Supplementary Note: Sequential Mutations in a Nanobody Against a Gamma-Glutamylcyclotransferase Family Protein

The target is a gamma-glutamylcyclotransferase family protein from Solidesulfovibrio, and the sequence used may be one domain of it. The binder is a nanobody of 115 residues. Residues are numbered sequentially along each chain as shown.

Target sequence: MVLLYNFFARKRAAESAEGQPGQAGPEATAAGDGSSHVFVYGTLRRGFSNHRFLAGARFVGPGRTVDAHGLYLEAGIPYLAAGEGRYPVIGEVYAVDAAILASLDELEEHPRVYTRRPALIVLGDGRRLTAWVYFANEPQGAPLASGDFADAGGVSSKSGPANSEDNAPD

Starting binder sequence: QVQLVESGGALVQPGGSLRLSCAASGFAISPFPMRWYRQAPGKEREWVAGMRPGRSTTSYEDSVKGRFTISRDDARNTVYLQMNSLKPEDTAVYYCNVFMLEHYWGQGTQVTVSS

Predicted starting complex, target first:
Amino acid sequence: MVLLYNFFARKRAAESAEGQPGQAGPEATAAGDGSSHVFVYGTLRRGFSNHRFLAGARFVGPGRTVDAHGLYLEAGIPYLAAGEGRYPVIGEVYAVDAAILASLDELEEHPRVYTRRPALIVLGDGRRLTAWVYFANEPQGAPLASGDFADAGGVSSKSGPANSEDNAPD
Amino acid sequence: QVQLVESGGALVQPGGSLRLSCAASGFAISPFPMRWYRQAPGKEREWVAGMRPGRSTTSYEDSVKGRFTISRDDARNTVYLQMNSLKPEDTAVYYCNVFMLEHYWGQGTQVTVSS
């Protein structure tokens, strides 16, 4: 317990210290049309309560993180803990313009609560890309047994009107 | 219709305390981060404190940390800001905020810290 806590505290501090140099920048996540890739793993996914924040974004595909992390759940909100080695995190990749990305930053309270960082994602079709991912600065709640928020019995929007969830323009 | 109504602002002496309230209507606050901002005369509106759903994720601007406490009562649909050890620099109009695809603001409540 203590050693694991010290590991996470040191990793969080190292990530903060590493932020001093220039970032990889938005070009690492660029989609090639003036937008950038974002990977969503929680309430922003299709069928969940905040998916509407991605209205107008282009759905790229389902995916998972290459690196293994940890997920925690508090009050129906998932918190992604970087580098815990538990499982790949399951989610979806969208291409978002600057306005949508700014809106996501407001929702996620970046950088006060979550820090948006690039991470490597493998898509369901096998392609790899770098996408923005919101990592919790201080994970909250109970740890999840799997990397798929949908398995956790978290908050779901399934009680809403039955309708096509794929409203992305293609 | 989303509404936020702040109250509790007053004139107080330095070192005093105030408790601000924000009554929300037209939506339930429980699933949303709730925030306090303030705007001093001639300055831009600045973030002061935030509280995410649940009871453990709070955040504060450095100048108020340790003096201000944000809390929420989801059953009453109300957010609070307890302000202790008030300073003249805390003089501002205080606004409650929620972000739901766009920012929603109340009319604000005036806090004046002056001898």
């Amino acid at each position: 317990m203590v050693l694991l806590y010290n590991f996470f505290a040191r990793k969080r501090a190292a990530e903060s210290a590493e932020g001093q140099p220039g970032q990889a920048g938005p070009e690492a996540t660029a989609a090639g049309d003036g937008s950038s890739h974002v990977f969503v793993y929680g309430t922003l996914r299709r069928g969940f309560s905040n998916h509407r924040f991605l209205a107008g974004a282009r759905f790229v595909g389902p995916g998972r993180t290459v690196d293994a992390h940890g997920l925690y759940l508090e009050a129906g909100i998932p918190y992604l803990a970087a580098g815990e080695g538990r499982y790949p995190v399951i989610g979806e990749v969208y291409a978002v313009d600057a306005a949508i990305l700014a809106s996501l930053d407001e929702l996620e309270e970046h950088p006060r609560v979550y820090t948006r960082r690039p991470a490597l994602i493998v898509l369901g079709d096998g392609r790899r890309l770098t996408a923005w991912v919101y990592f919790a600065n201080e994970p909250q709640g109970a740890p999840l047994a799997s990397g798929d928020f949908a398995d956790a019995g978290g908050v779901s929007s399934k009680s809403g009107p039955a309708n096509s969830e794929d409203n992305a323009p293609d | 219709q989303v509404q936020l109504v702040e109250s509790g602002g007053a004139l107080v002496q330095p070192g005093g305390s105030l408790r601000l309230s924000c009554a929300a209507s037209g939506f339930a606050i429980s699933p949303f981060p709730m925030r306090w901002y303030r705007q001093a005369p001639g300055k831009e509106r600045e973030w002061v404190a935030g509280m995410r759903p649940g009871r453990s994720t709070t955040s504060y601007e450095d100048s108020v940390k340790g003096r201000f406490t944000i809390s929420r009562d989801d059953a009453r649909n109300t957010v609070y800001l307890q302000m202790n050890s008030l300073k003249p620099e805390d003089t501002a109009v205080y606004y409650c905020n929620v972000f739901m695809l766009e920012h929603y603001w109340g009319q604000g409540t005036q806090v004046t810290v002056s001898s």

The site on the target combines an acidic helix (E106, L107, E108, with E109 just after it), a greasy patch around F53, strand residues E74, I77, Y79 and Y114, and loop residues that include R112, V113 and Q140. In the starting design, binder R35 (CDR1) forms salt bridges with target E106 and E109, and binder R52 (CDR2) forms another with E109. Binder F99 (CDR3) lies against target F53, S103, E106 and L107, next to binder L101 on F53 and binder H103 on E106. Binder W47, a framework residue, covers target R112.

All structures and outcomes here are computed by a structure prediction model; no assay has measured binding. Each trial is compared with the baseline, meaning the best design so far.

1. Trial 1 makes the mutation I29V in CDR1. Binder I29 has no steady contact with the target. Relative to the baseline, I29V makes the binder a predicted equivalent, and the baseline stays unchanged. V29 also has no steady contact, although the backbone of binder R55 gains a hydrogen bond to target E74. The swap trades one small aliphatic side chain for another away from the interface, which probably explains the small effect.

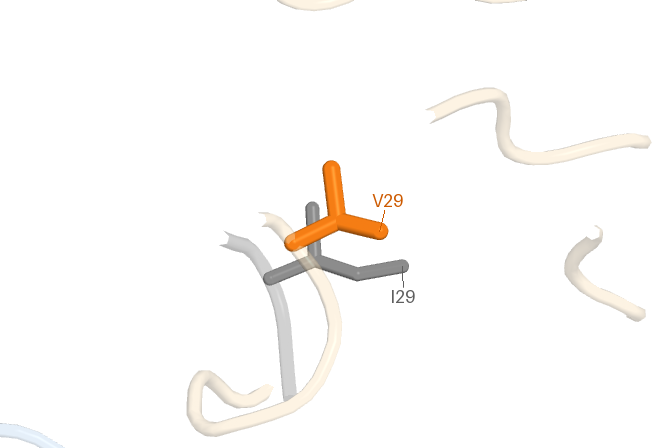
Close-up of I29V, with the old side chain in gray and the new one in orange; no target residue, which would be blue, is close enough to be drawn. Throughout, dashed lines are the polar contacts of just the one model drawn; the discussion ignores those that don't recur across predictions.

2. Trial 2 combines R52P and S56P, both in CDR2. Binder R52 forms a salt bridge with target E109, hydrogen-bonds to the backbone of L107 and lies against V113; binder S56 hydrogen-bonds to target Q140. Regarding the target, the double mutant is predicted to be a far worse binder than the baseline, which is kept. The model finds no placement it trusts. Proline offers neither the charge of arginine nor the hydroxyl of serine, a likely handicap, though the two changes are not separated.

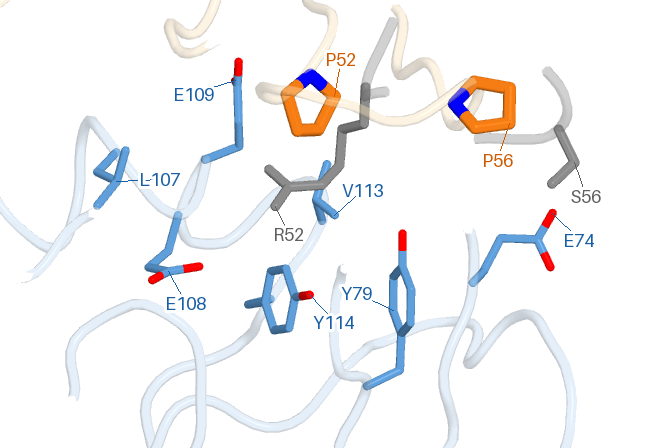
Close-up of R52P and S56P, with target residues including E74, Y79, L107, E109 and V113.

3. Trial 3 makes the mutation P53F in CDR2. Binder P53 rests on target I77. The effect of P53F on predicted binding is strongly detrimental, and P53 stays. No reliable pose emerges for F53, so there are no new contacts to read. Phenylalanine is much larger than proline, and its bulk may not fit beside I77.

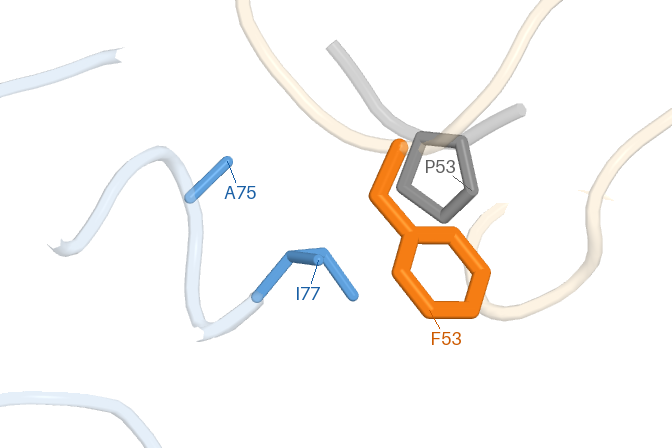
Close-up of P53F, with target residues A75 and I77.

4. Trial 4 combines R52M in CDR2 with L101V in CDR3. Binder R52 holds target E109 through its charge and also reaches L107 and V113, while binder L101 covers target F53. Given R52M and L101V, the variant is expected to fall far short of the baseline, which carries on. The predicted complex is too uncertain to interpret. Methionine cannot form a salt bridge with E109, which may contribute, but L101V could matter too.

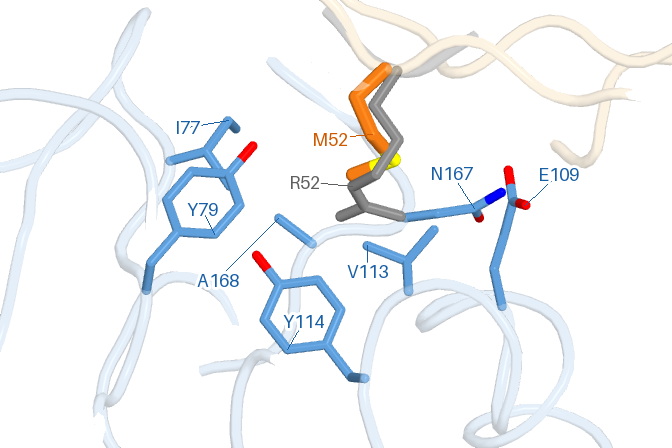
Close-up of R52M, with target residues including I77, Y79, E109, V113 and Y114.

5. Trial 5 combines F32H in CDR1 with M100L in CDR3. Binder F32 has no steady contact with the target, and binder M100 only grazes target F53. F32H and M100L against the baseline: predicted better. Both mutations are carried forward. H32 still has no steady contact and L100 still only grazes F53, so the contacts do not explain the gain, nor do they show which mutation brings it.

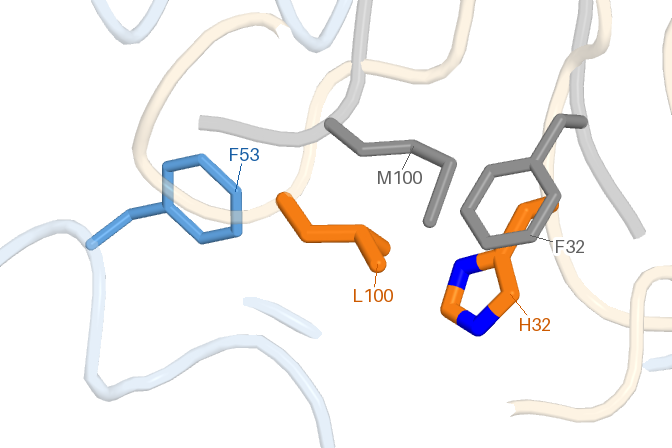
Close-up of F32H and M100L, with target residue F53.

6. Trial 6 combines P53H in CDR2 with F99D and L101E in CDR3. In the current baseline, binder P53 sits at the edge of target E74, A75 and Y79; binder F99 covers target F53, S103, E106 and L107; and binder L101 lies against target R52 and F53. Relative to the baseline, the triple mutant makes a far poorer binder by prediction, and none of its changes is kept. The model commits to no pose. Two acidic side chains replace greasy ones near target F53, and D99 would also bring negative charge towards E106. That is a plausible cause, but the share of each mutation is unknown.

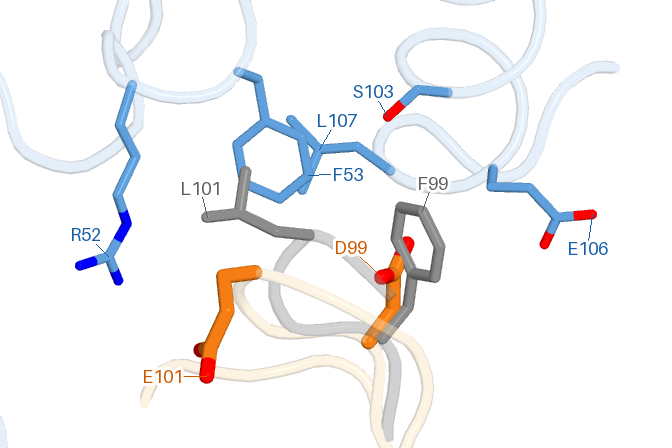
Close-up of F99D and L101E, with the variant laid onto the earlier design's pose and target residues R52, F53, S103, E106 and L107.

7. Trial 7 makes the mutation T57R in CDR2. Binder T57 lies against target Q140. Regarding the target, the T57R variant is predicted to be a far worse binder than the baseline, so T57 remains. R57 does gain contacts: a salt bridge with target E74 and a hydrogen bond to Q140. However, the whole pose shifts, and binder P33 loses its contact with target E109. The long charged side chain may win its local contacts at the expense of the wider fit.

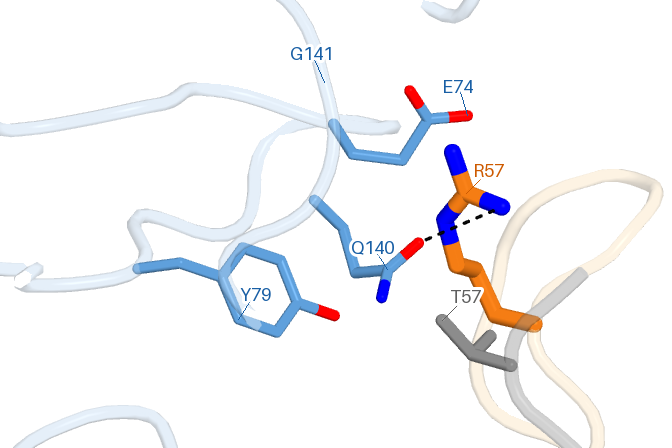
Close-up of T57R, with target residues E74, Y79, Q140 and G141.

8. Trial 8 makes the mutation R52H in CDR2. Binder R52 forms a salt bridge with target E109, hydrogen-bonds to Y79 and lies against V113. The effect of R52H on predicted binding is detrimental, and R52 is retained. H52 keeps a hydrogen bond to E109 and touches V113 and Y114, but the salt bridge is gone. The pose shifts, and binder T57 exchanges Q140 for a hydrogen bond to Y79. Histidine is shorter than arginine and usually less charged, so it is probably a weaker partner for E109.

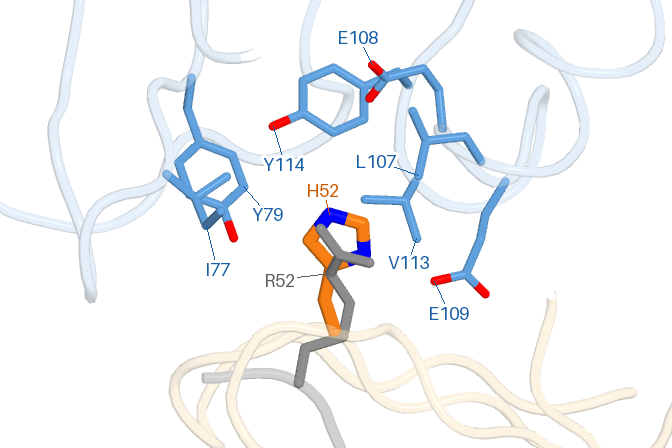
Close-up of R52H, with target residues including Y79, L107, E109, V113 and Y114.

9. Trial 9 combines P33S in CDR1 with L101G and H103N in CDR3. Binder P33 lies against target E109, binder L101 against target R52 and F53, and binder H103 against target E106. Given these three mutations, the variant is expected to fall far short of the baseline, which is unchanged. No dependable pose is obtained. Glycine removes the greasy side chain that covers F53, a probable loss, but this trial cannot assign the blame.

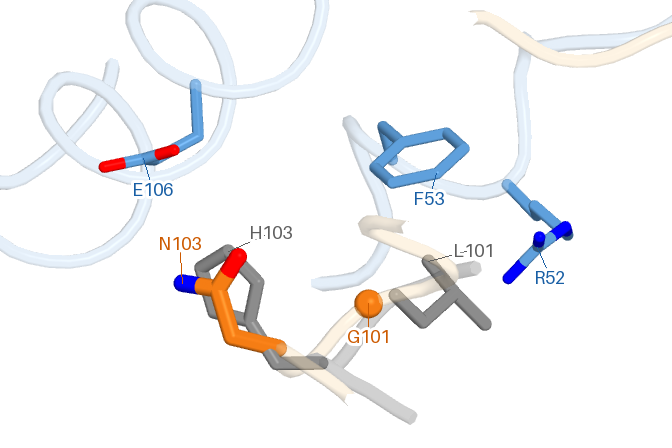
Close-up of L101G and H103N, with target residues R52, F53 and E106.

10. Trial 10 combines T57I in CDR2 with F99L in CDR3. Binder T57 touches target Q140, and binder F99 covers target F53, S103, E106 and L107. T57I and F99L against the baseline: predicted far worse. Neither is adopted. The model gives no trustworthy arrangement. Leucine is greasy but lacks the aromatic ring of phenylalanine, which may matter against F53; the pairing with T57I leaves this open.

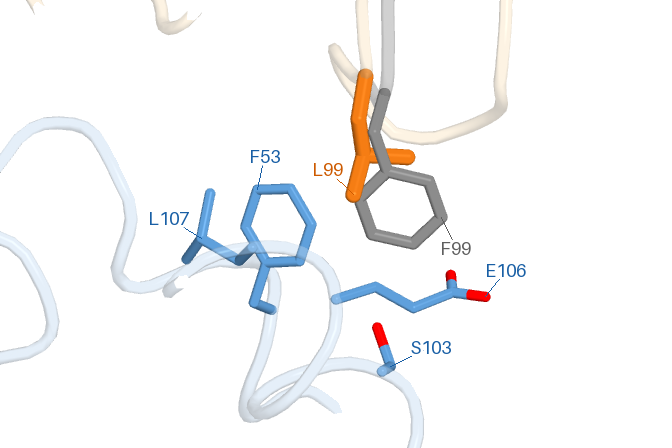
Close-up of F99L, with target residues F53, S103, E106 and L107.

11. Trial 11 combines G26P in CDR1 with F99Y in CDR3. Binder G26 has no steady contact with the target, whereas binder F99 covers target F53, S103, E106 and L107. Relative to the baseline, G26P and F99Y together make a far poorer binder by prediction, and both are dropped. The pose is again unresolved. Tyrosine adds a polar hydroxyl to a largely greasy contact, and proline stiffens the loop; either could be responsible.

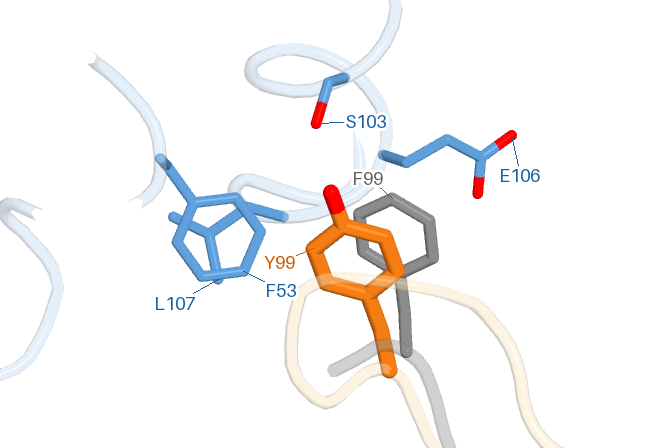
Close-up of F99Y, with the variant laid onto the earlier design's pose and target residues F53, S103, E106 and L107.

12. Trial 12 makes the mutation P33S in CDR1. Binder P33 lies against target E109. Regarding the target, the P33S variant is predicted to be a better binder than the baseline, and S33 is carried forward. S33 forms a hydrogen bond to E109, while binder R52 gives up some packing there but keeps its salt bridge. A small polar side chain probably suits an acidic neighbor better than proline does. The result also suggests that the failure of trial 9 stems from L101G, H103N or both.

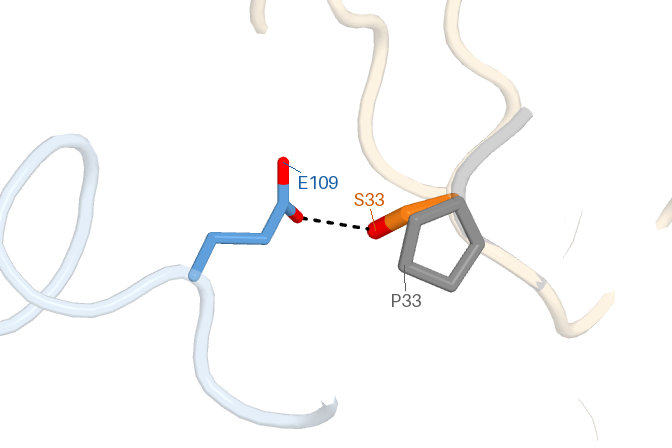
Close-up of P33S, with target residue E109.

13. Trial 13 makes the mutation S33D in CDR1. Binder S33 hydrogen-bonds to target E109. The effect of S33D on predicted binding is strongly detrimental, and S33 stays. D33 has no pose firm enough to describe. Aspartate and E109 are both negatively charged, so repulsion is the likely reason.

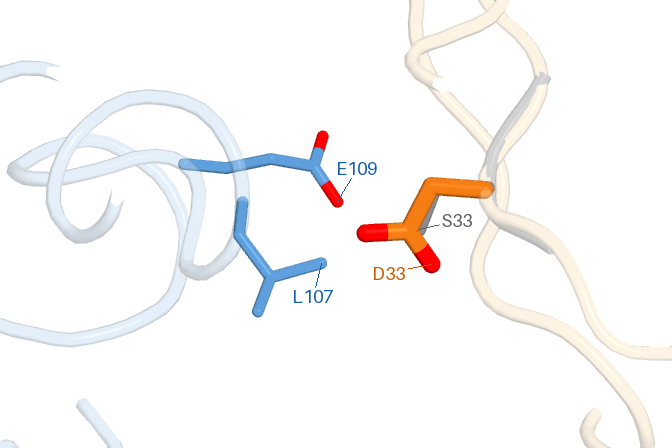
Close-up of S33D, with the variant laid onto the earlier design's pose and target residues L107 and E109.

14. Trial 14 makes the mutation R52L in CDR2. Binder R52 forms a salt bridge with target E109, hydrogen-bonds to Y79 and lies against V113. Given R52L, the variant is expected to fall far short of the baseline, which keeps its arginine. The predicted pose is not dependable. Leucine might still cover V113, but it can neither pair with the charge of E109 nor hydrogen-bond to Y79.

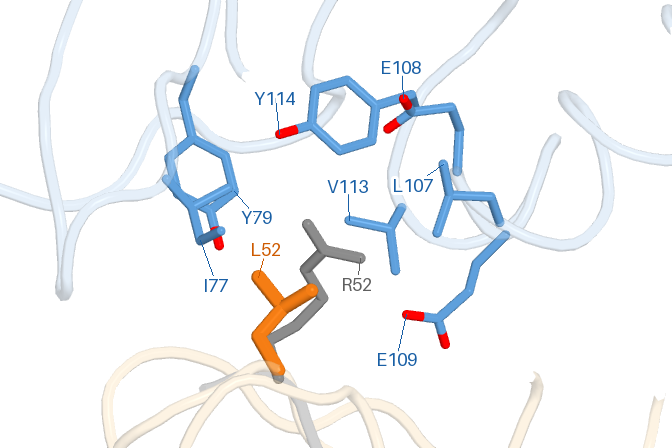
Close-up of R52L, with the variant laid onto the earlier design's pose and target residues including Y79, L107, E109 and V113.

15. Trial 15 combines S33T in CDR1 with R52G in CDR2. Binder S33 hydrogen-bonds to target E109; binder R52 pairs with the same glutamate and also reaches Y79 and V113. S33T and R52G against the baseline: predicted far worse. Both are set aside. The model reaches no clear pose. Glycine has no side chain to replace any of R52's contacts, a likely cause, while the effect of S33T alone stays unknown.

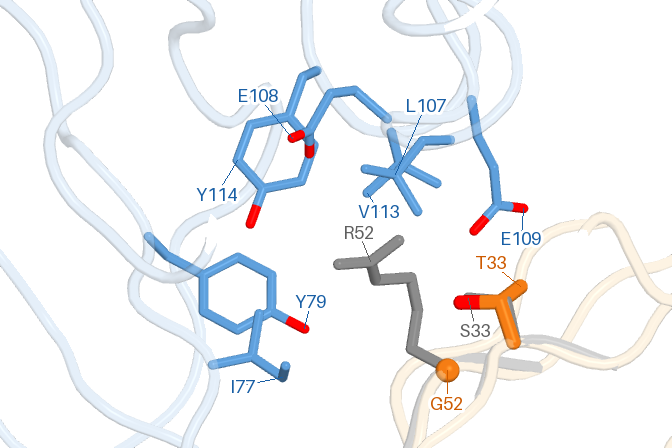
Close-up of S33T and R52G, with the variant laid onto the earlier design's pose and target residues including Y79, L107, E109 and V113.

16. Trial 16 makes the mutation R52F in CDR2. Binder R52 has the same contacts as before, with target E109, Y79 and V113. Relative to the baseline, R52F makes the binder a far poorer one by prediction, and R52 is kept. Here the new side chain is placed, and it touches more of the target: I77, Y79, E108, E109, V113 and Y114. Binder L101, however, loses target R52. Phenylalanine cannot form the salt bridge with E109, and the added greasy contact apparently does not make up for it.

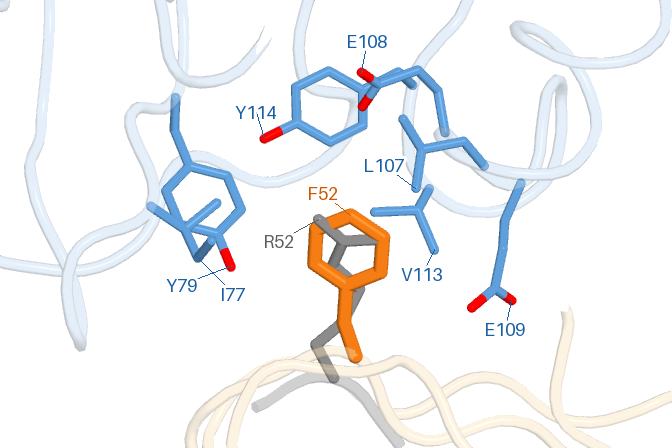
Close-up of R52F, with target residues including I77, Y79, E108, E109, V113 and Y114.

17. Trial 17 combines T57I and T58K in CDR2 with L100M in CDR3, the last restoring the residue of the starting design. Binder T57 only grazes target Q140, binder T58 has no steady contact, and binder L100 grazes target F53. Regarding the target, the triple mutant is predicted to be a better binder than the baseline, and all three mutations are adopted. I57 now lies against Y79 and Q140, and M100 against E165, while K58 remains without steady contact. Isoleucine offers more greasy surface to Y79 than threonine, which may help, but the three contributions are not separated. Since T57I is tolerated here, F99L becomes the likelier culprit in trial 10.

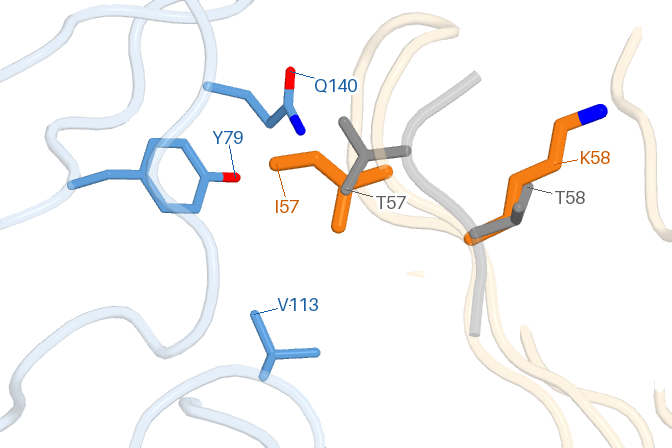
Close-up of T57I and T58K, with target residues Y79, V113 and Q140.

The design from trial 17 is the overall best, predicted to bind far better than the start. It differs from the start by F32H, P33S, T57I and T58K.

Final binder sequence: QVQLVESGGALVQPGGSLRLSCAASGFAISPHSMRWYRQAPGKEREWVAGMRPGRSIKSYEDSVKGRFTISRDDARNTVYLQMNSLKPEDTAVYYCNVFMLEHYWGQGTQVTVSS

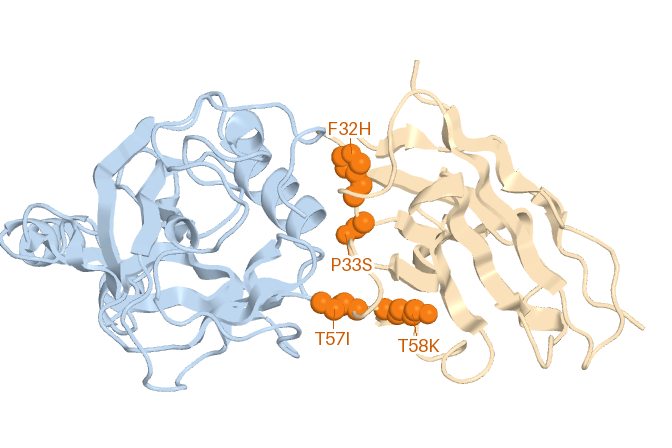
The whole final complex, with the target in pale blue, the binder in pale orange and the side chains that differ from the start as orange spheres.

What this target wants from a binder, as far as the predictions favor anything, is positive charge against its acidic helix and a greasy, aromatic contact at F53. Binder position 52 gives the clearest lesson. Arginine is favored there, where it pairs with target E109; histidine, leucine and phenylalanine each fare worse alone, and proline, methionine and glycine fail in combinations. The phenylalanine case shows that more contacts need not mean better predicted binding. Binder R35 also pairs with E106 and E109 and seems worth keeping, though no trial tests it.

Position 33, also facing E109, favors a small polar serine over proline, and aspartate should be avoided. Position 99 appears to need phenylalanine against F53 and L107: aspartate, leucine and tyrosine all fail, though always alongside other mutations. Leucine at 101 and histidine at 103 are likewise best left alone, with the same doubt. Position 53 favors compact proline over bulky phenylalanine. At position 57, isoleucine belongs to the best design, whereas arginine disturbs the pose despite its new salt bridge. The benefits linked to positions 32, 58 and 100 come only from combined mutations, so they remain tentative.